Nanobody variants against a Crocinitomicaceae serine–tRNA ligase

The target was serine–tRNA ligase from a Crocinitomicaceae bacterium, possibly a single domain of it.

Target sequence: MITLNDLTTEELQYVRSKWASEITEIDKEKARKQERLEARLESQGDDAAAKATLQADITHAESVRGVLVANNADAALIAAQDAVIAELQSELDAFGLSSSYVSPTDAILQQMGLDELAFASQKRADRIVEIDAI

Starting nanobody, numbered sequentially along the chain: QVQLQESGGGLVQAGGSLRLSCAASGSISSRTLMGWYRQAPGKQRELLASILGSGTTVYADSVKDRFTISRDNAKNTVYLQINSLKPEDTAVYYCNSERYEGGRGLLDYWGQGTQVTVSS

Co-folded model of the target and the binder:
Amino acid sequence: MITLNDLTTEELQYVRSKWASEITEIDKEKARKQERLEARLESQGDDAAAKATLQADITHAESVRGVLVANNADAALIAAQDAVIAELQSELDAFGLSSSYVSPTDAILQQMGLDELAFASQKRADRIVEIDAI
Amino acid sequence: QVQLQESGGGLVQAGGSLRLSCAASGSISSRTLMGWYRQAPGKQRELLASILGSGTTVYADSVKDRFTISRDNAKNTVYLQINSLKPEDTAVYYCNSERYEGGRGLLDYWGQGTQVTVSS
């Protein structure tokens, strides 16, 4: 087993340069994956706000329907309100899984991949510190 | 903001027909409910027919065999065809537009009305 103390100055410089280059590439890949995940989560948050707005409108429309029934409103008024509720519900249902959706399982796997890249980068940085101590 | 203008009212003989128009200015969406109401003197305003931007229609039972609501998206206009008119159909006819707008609650707008008078 060859240790760092067994290397010449030229060999240490070469290994240091290789590890520094690998850190750069690992950090670039980590940043790229992080940006993609953050963009997907932001888009998912925008969809969630739109869904919450539609749900609030449905809740309000159902409350209005309740008042109509309590006041013995004409059947046509209640039917018109039901048609509005159905349209709002149809719009809410169209928010199925979107291309930006990140499932809980996918989020865990993405984070594990990021953690693995961070560990690989740090391990190389620690070895460079060992070289520089010599 | 929606502005509504009714037209097509007037004096007509019993058994006759009229076509009422409601021209809308402003944005109309699939969730916008357009409706025709009427109010005779001393009576409460009553819904006759409604149409969603998606095309779904609703009618009051009292008029469903005689009245037809329709829309022309290109003209941003809703129509009420009223057939077999009777003296008891005499009223001011109003156009209404309403929708739920993203947490603001129900937004509704009314036209000024058009008089329909049916003579015997």

Every structure and every effect on binding described here came from a prediction model, and none was measured.

Variant 1. The mutation p.Leu52Pro replaced a CDR2 leucine that rested against the target's Ala83. Predicted affinity decreased sharply relative to the starting design, which remained the incumbent. The model could not place the variant reliably. Proline has no backbone NH and restricts the chain, so it may have distorted CDR2 as well as removing a hydrophobic contact.

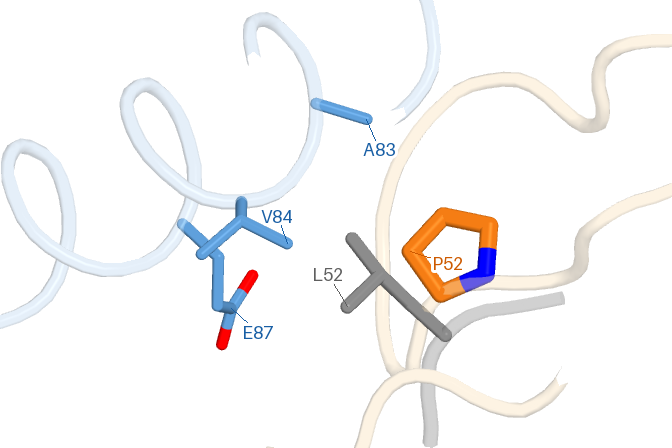
p.Leu52Pro on the incumbent's pose near target Ala83, Val84 and Glu87, with the old side chain gray, the new one orange and target residues blue. Here and below, any dashes link polar atoms that lie close in one sampled model; the text follows the consensus of the predictions, so the two can differ.

Variant 2. In CDR2, p.Ser50Arg changed a serine that only grazed the target's Ala80. The result was a large predicted loss, and the mutation was dropped. No dependable binding mode emerged. A long, charged arginine probably had too little room, and no acidic partner, against this nonpolar part of the helix.

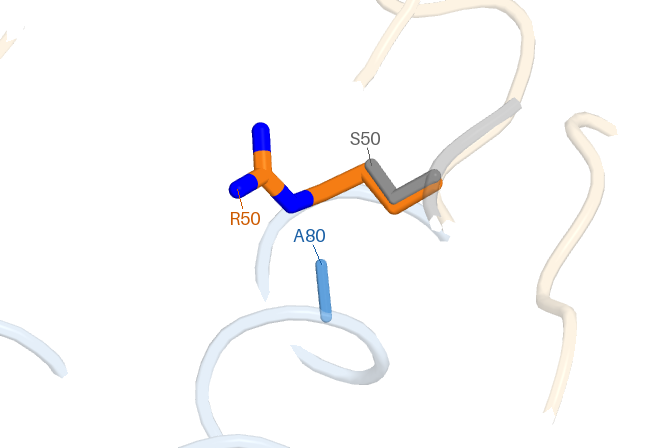
p.Ser50Arg on the incumbent's pose, beside target Ala80.

Variant 3. The CDR1 serine replaced by p.Ser30Lys had donated or shared a hydrogen bond with the target's Glu87. Predicted binding was essentially unchanged, so the incumbent stayed. The lysine lay against Glu87 without forming a salt bridge, and this contact apparently just made up for the lost hydrogen bond.

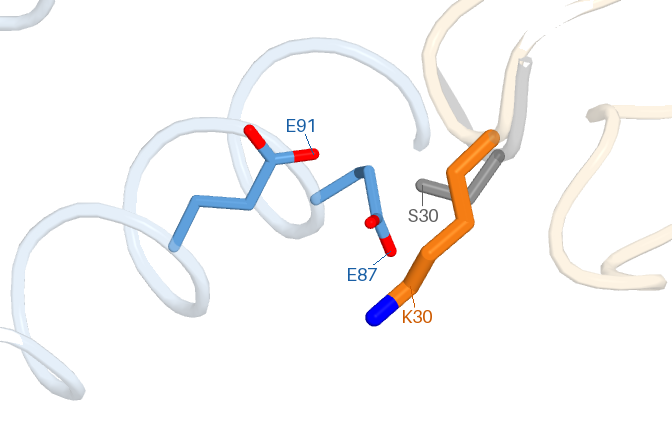
p.Ser30Lys with target Glu87 and Glu91.

Variant 4. Two mutations, p.Tyr59His and p.Gly103Leu, were made together. Tyr59 in CDR2 had brushed the target's Ala76, while the backbone of Gly103 in CDR3 had hydrogen-bonded to the target's Asp57. The pair was far inferior by the score and was discarded. The complex was too uncertain to interpret. Leucine may have crowded the loop against the helix, but neither mutation was tested alone.

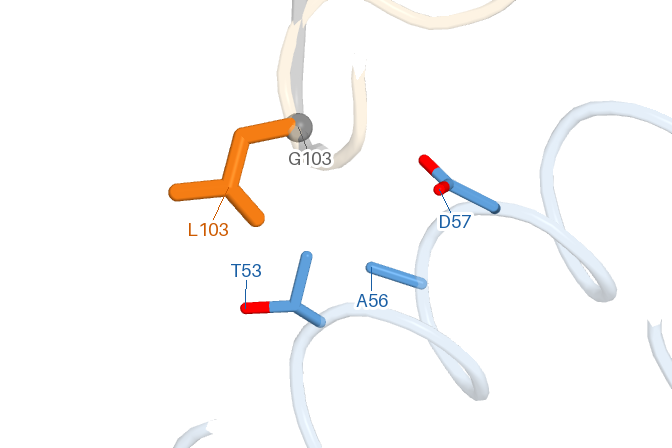
p.Gly103Leu on the incumbent's pose, near target Thr53, Ala56 and Asp57.

Variant 5. With p.Leu33Met, methionine took the place of a CDR1 leucine in contact with the target's Val84. This was predicted to diminish binding greatly and was not kept. The model settled on no clear arrangement. Leucine's branched shape may fit here better than a flexible, unbranched chain, though the contacts did not explain so large an effect from so mild a change.

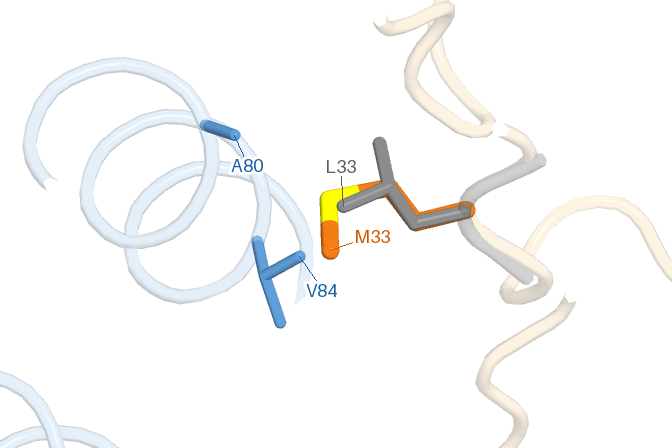
p.Leu33Met on the incumbent's pose, near target Ala80 and Val84.

Variant 6. Val58 in CDR2, the site of p.Val58Asn, had sat against the target's Ala76, Ala79 and Ala80. Predicted affinity fell steeply, and valine was retained. The variant's position on the target was unresolved. Alanine methyl groups offer an amide no hydrogen-bonding partners, so burying asparagine there was probably costly.

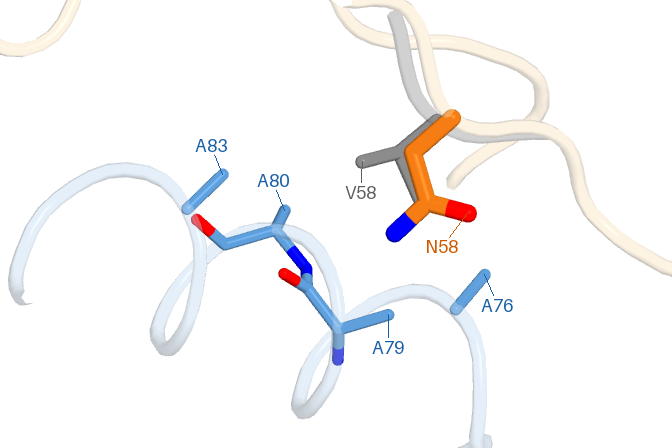
p.Val58Asn on the incumbent's pose, facing target Ala76, Ala79, Ala80 and Ala83.

Variant 7. The mutation p.Gly102Pro altered a CDR3 glycine whose backbone hydrogen-bonded to the target's Asp57. A large predicted loss followed, leaving the incumbent in place. No trustworthy complex was obtained. Proline cannot donate a backbone hydrogen bond, and the loop may also need glycine's small size and conformational freedom to approach the aspartate.

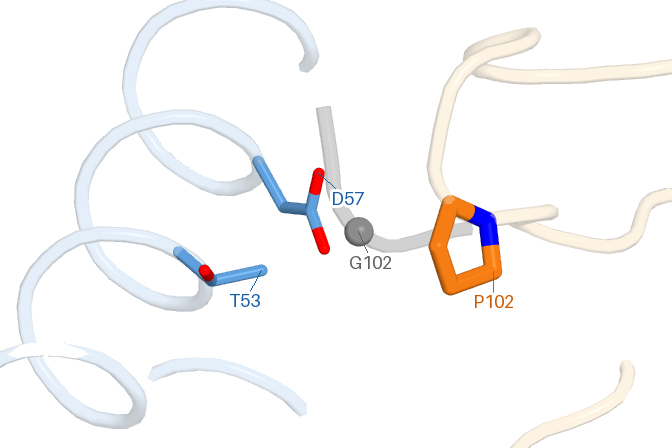
p.Gly102Pro on the incumbent's pose, near target Thr53 and Asp57.

Variant 8. In p.Ser30Phe, an aromatic ring replaced the CDR1 hydroxyl that bonded to the target's Glu87. The variant was much inferior by the score and was set aside. It could not be positioned with any certainty. Phenylalanine offers a carboxylate neither a conventional hydrogen bond nor a positive charge, and probably suited this acidic patch poorly.

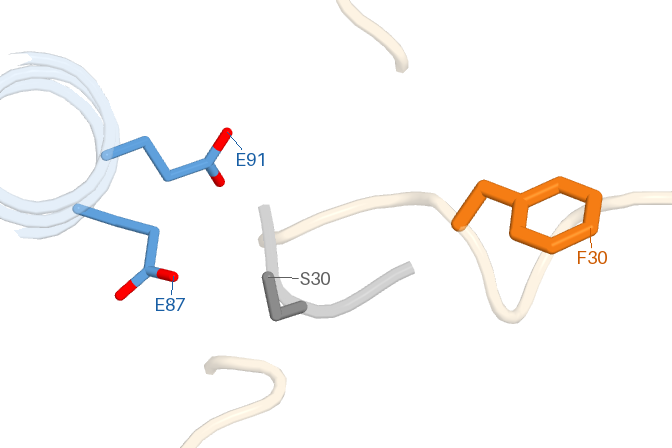
p.Ser30Phe on the incumbent's pose, near target Glu87 and Glu91.

Variant 9. The mutation p.Ser30Arg replaced the same serine, the hydrogen-bond partner of the target's Glu87. It was predicted to boost binding, and this variant became the incumbent. Arg30 lay along Glu87 and formed a salt bridge with it. Since lysine had made no difference, charge alone seemed insufficient. Arginine's reach and its flat guanidinium group probably matched the carboxylate better.

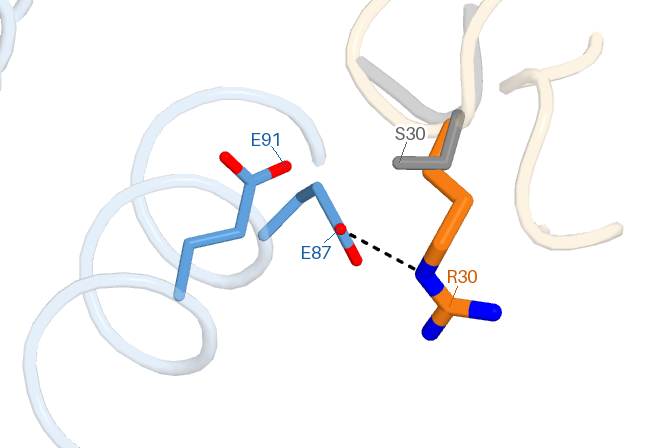
p.Ser30Arg with target Glu87 and Glu91.

Variant 10. The mutations p.Glu101Arg and p.Gly102Arg changed neighbouring CDR3 residues. Glu101 had made only marginal contact with the target's Asp57, to which the Gly102 backbone was hydrogen-bonded. Predicted affinity decreased greatly, and neither mutation was carried forward. The model found no convincing placement. Any attraction to the aspartate may have been outweighed by losing the glycine, although the effects of the two mutations could not be separated.

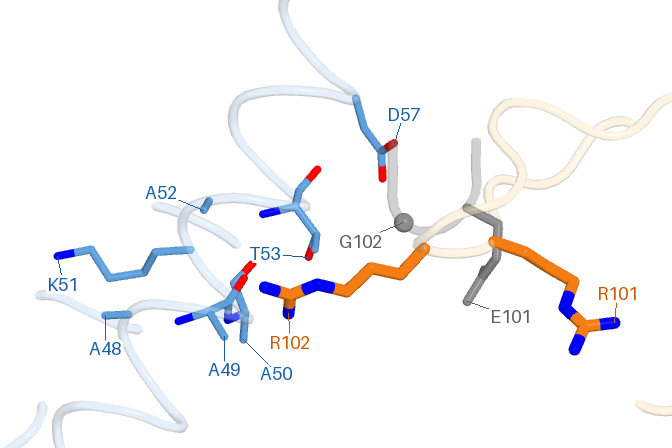
p.Glu101Arg and p.Gly102Arg on the incumbent's pose, near target Ala48 to Thr53 and Asp57.

Variant 11. This variant combined p.Leu52Arg with p.Tyr100Thr. In the incumbent, Leu52 touched the target's Ala83, Val84 and Glu87. Tyr100 in CDR3 lay against the target's Asp57, His60, Ala61, Val84 and Leu88 and hydrogen-bonded to its Gln81. The combination gave a large predicted loss and was rejected. Its binding mode was undetermined. Charge beside a largely nonpolar surface, removal of the aromatic ring, or both could have been responsible.

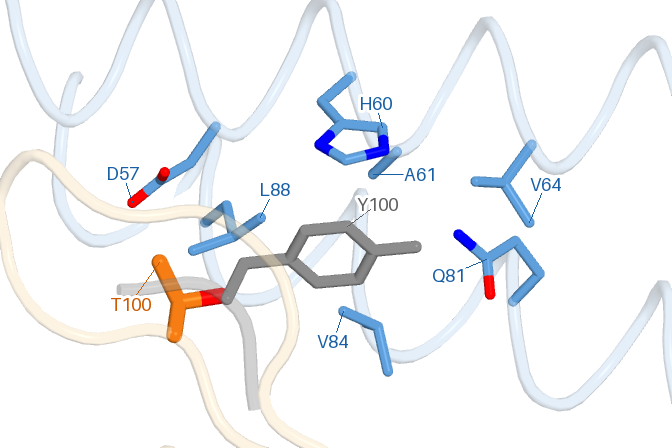
p.Tyr100Thr on the incumbent's pose, among target Asp57, His60, Ala61, Val64, Gln81, Val84 and Leu88.

Variant 12. The mutation p.Leu33Gln put a polar side chain where leucine had met the target's Val84. It was predicted to diminish binding, so Leu33 stayed. Gln33 still touched Val84 and added a hydrogen bond to the backbone of the target's Ala80, while the binder's Tyr100 lost contact with the target's Leu88. The new bond evidently did not compensate. As methionine had also fared poorly, leucine's shape seemed to matter beyond its hydrophobicity.

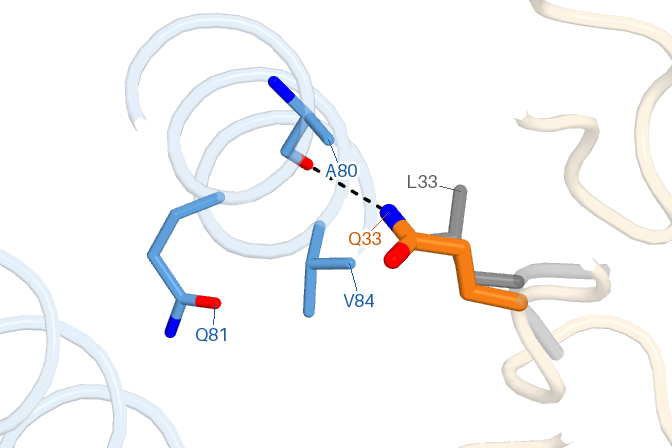
p.Leu33Gln with target Ala80, Gln81 and Val84.

Variant 13. A smaller ring was introduced by p.Tyr100His, at the tyrosine that spanned the target's Asp57, His60, Ala61, Val84 and Leu88 and bonded to its Gln81. By the score this variant was far inferior, and the incumbent stood. The predicted complex was unreliable. Histidine is shorter and more polar, and probably could neither fill the space between the helices nor reach Gln81.

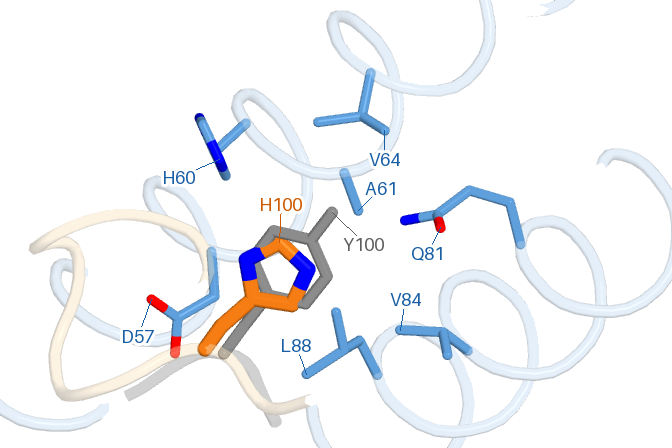
p.Tyr100His among target Asp57, His60, Ala61, Val64, Gln81, Val84 and Leu88.

Variant 14. The CDR3 arginine changed by p.Arg104Gln had no persistent contact with the target. Predicted affinity increased, and the variant took over as incumbent, carrying Arg30 and Gln104. The glutamine made only glancing contact with the target's Asp57 and His60, but the binder's Tyr100 now also reached the target's Val64. The benefit may have been indirect, with a shorter, neutral residue letting the loop settle more closely.

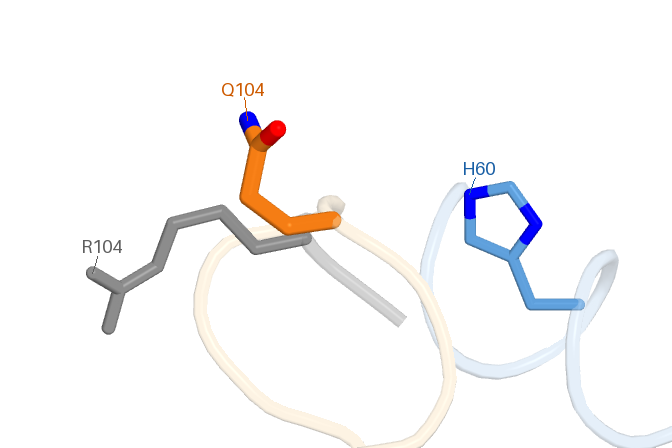
p.Arg104Gln beside target His60.

Variant 15. With p.Gly102Glu, an acidic side chain was added where the binder's backbone bonded to the target's Asp57. This was predicted to diminish binding severely, and glycine was kept. The model gave no credible placement. Repulsion from Asp57 may have contributed, but proline and the arginine pair had also brought large predicted losses, which pointed more generally to a need for glycine.

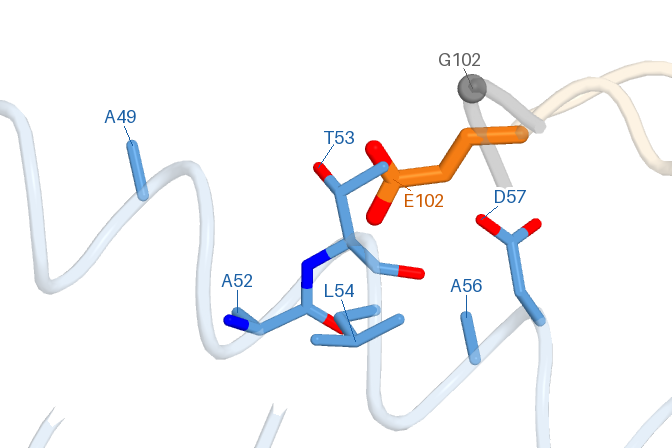
p.Gly102Glu on the incumbent's pose, near target Ala49, Ala52, Thr53, Leu54, Ala56 and Asp57.

Variant 16. The mutations p.Glu98Gln and p.Arg99Leu removed two opposite charges from CDR3, at residues with no consistent target contact. The outcome was a predicted gain, and both entered the incumbent. Gln98 just grazed the target's Gln81, Leu99 made no lasting contact, and the binder's Tyr100 no longer touched the target's Leu88. These contacts did not explain the gain. A change in the loop's preferred shape was possible, and neither mutation could be credited individually.

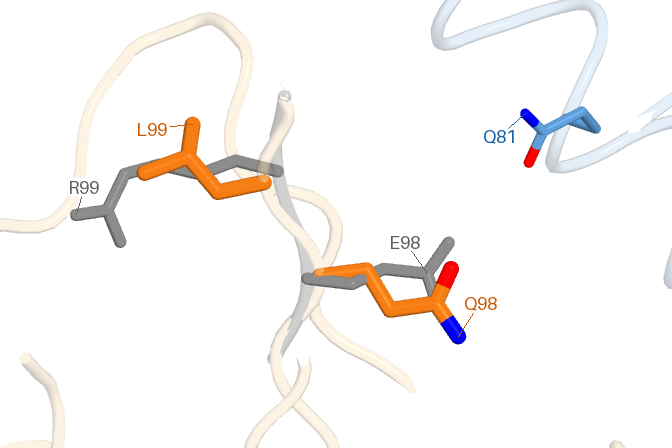
p.Glu98Gln and p.Arg99Leu with target Gln81.

Variant 17. In p.Arg30Val, valine replaced the arginine that lay along the target's Glu87 and formed a salt bridge with it. Predicted affinity decreased markedly, so Arg30 remained. The variant had no well-defined position on the target. Valine could not pair with the glutamate, and together with the phenylalanine result this suggested that the site disfavors nonpolar side chains.

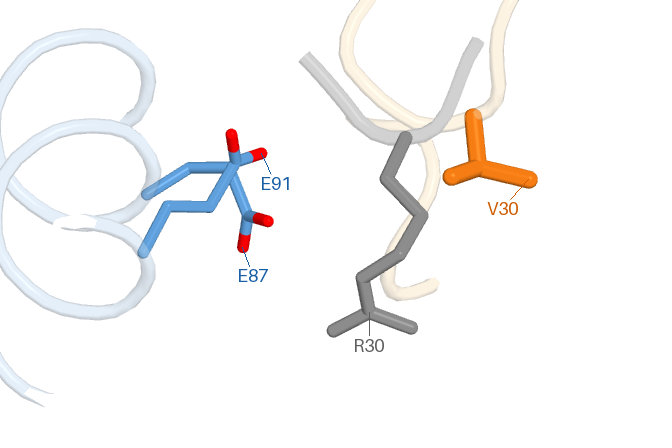
p.Arg30Val on the incumbent's pose, near target Glu87 and Glu91.

Variant 18. The mutation p.Tyr100Gly removed a side chain that contacted the target's Asp57, His60, Ala61, Val64, Gln81 and Val84, including a hydrogen bond to Gln81. The predicted loss was large, and the incumbent was unchanged. The model could not locate the binder with confidence. As with histidine, the likely cause was a failure to fill the space that tyrosine occupied.

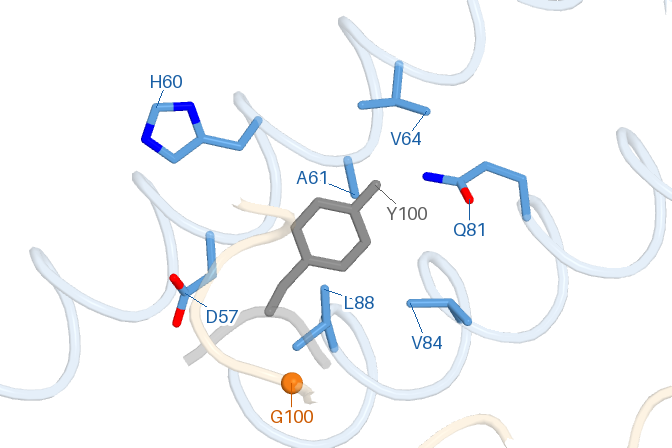
p.Tyr100Gly on the incumbent's pose, among target Asp57, His60, Ala61, Val64, Gln81, Val84 and Leu88.

The best design was variant 16, which carried p.Ser30Arg, p.Glu98Gln, p.Arg99Leu and p.Arg104Gln. It was far superior to the starting nanobody by the score, although its predicted interface was only moderately confident.

Final sequence: QVQLQESGGGLVQAGGSLRLSCAASGSISRRTLMGWYRQAPGKQRELLASILGSGTTVYADSVKDRFTISRDNAKNTVYLQINSLKPEDTAVYYCNSQLYEGGQGLLDYWGQGTQVTVSS

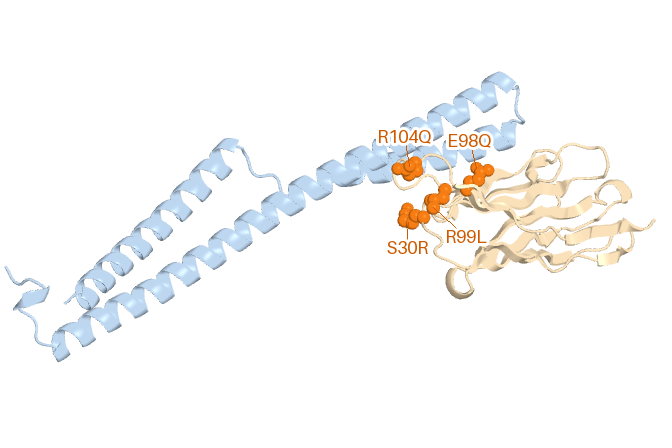
The final complex, with the target pale blue, the binder pale orange and side chains that differ from the start shown as orange spheres.

On this helical site, the predictions favored a binder that covered the nonpolar surface and met the surrounding acidic residues with polar groups. Tyrosine was preferred at binder position 100, reaching from the target's Asp57, His60, Ala61 and Val64 across to Gln81 and Val84. Branched hydrophobic residues suited the alanine-rich helix, with binder Leu33 on target Ala80 and Val84, Leu52 on Ala83 and Val84, and Val58 on Ala76, Ala79 and Ala80. The framework's Tyr37 and Leu47 covered target Leu77, though neither was varied.

At the acidic residues, the predictions favored binder Arg30 paired with target Glu87. The binder's Arg31, also never varied, formed salt bridges with target Asp57 and Glu91. The backbone of binder residues 101 to 103 hydrogen-bonded to Asp57, and that of Gly103 also to His60. Glycine was preferred at 102, and possibly at 103. Uncharged residues did better at 104 and, as a pair, at 98 and 99, despite little direct contact.

The predictions argued against nonpolar residues at binder position 30, methionine or glutamine at 33, arginine at 50, proline at 52, a polar amide at 58, smaller residues at 100 and any of the tested replacements for Gly102.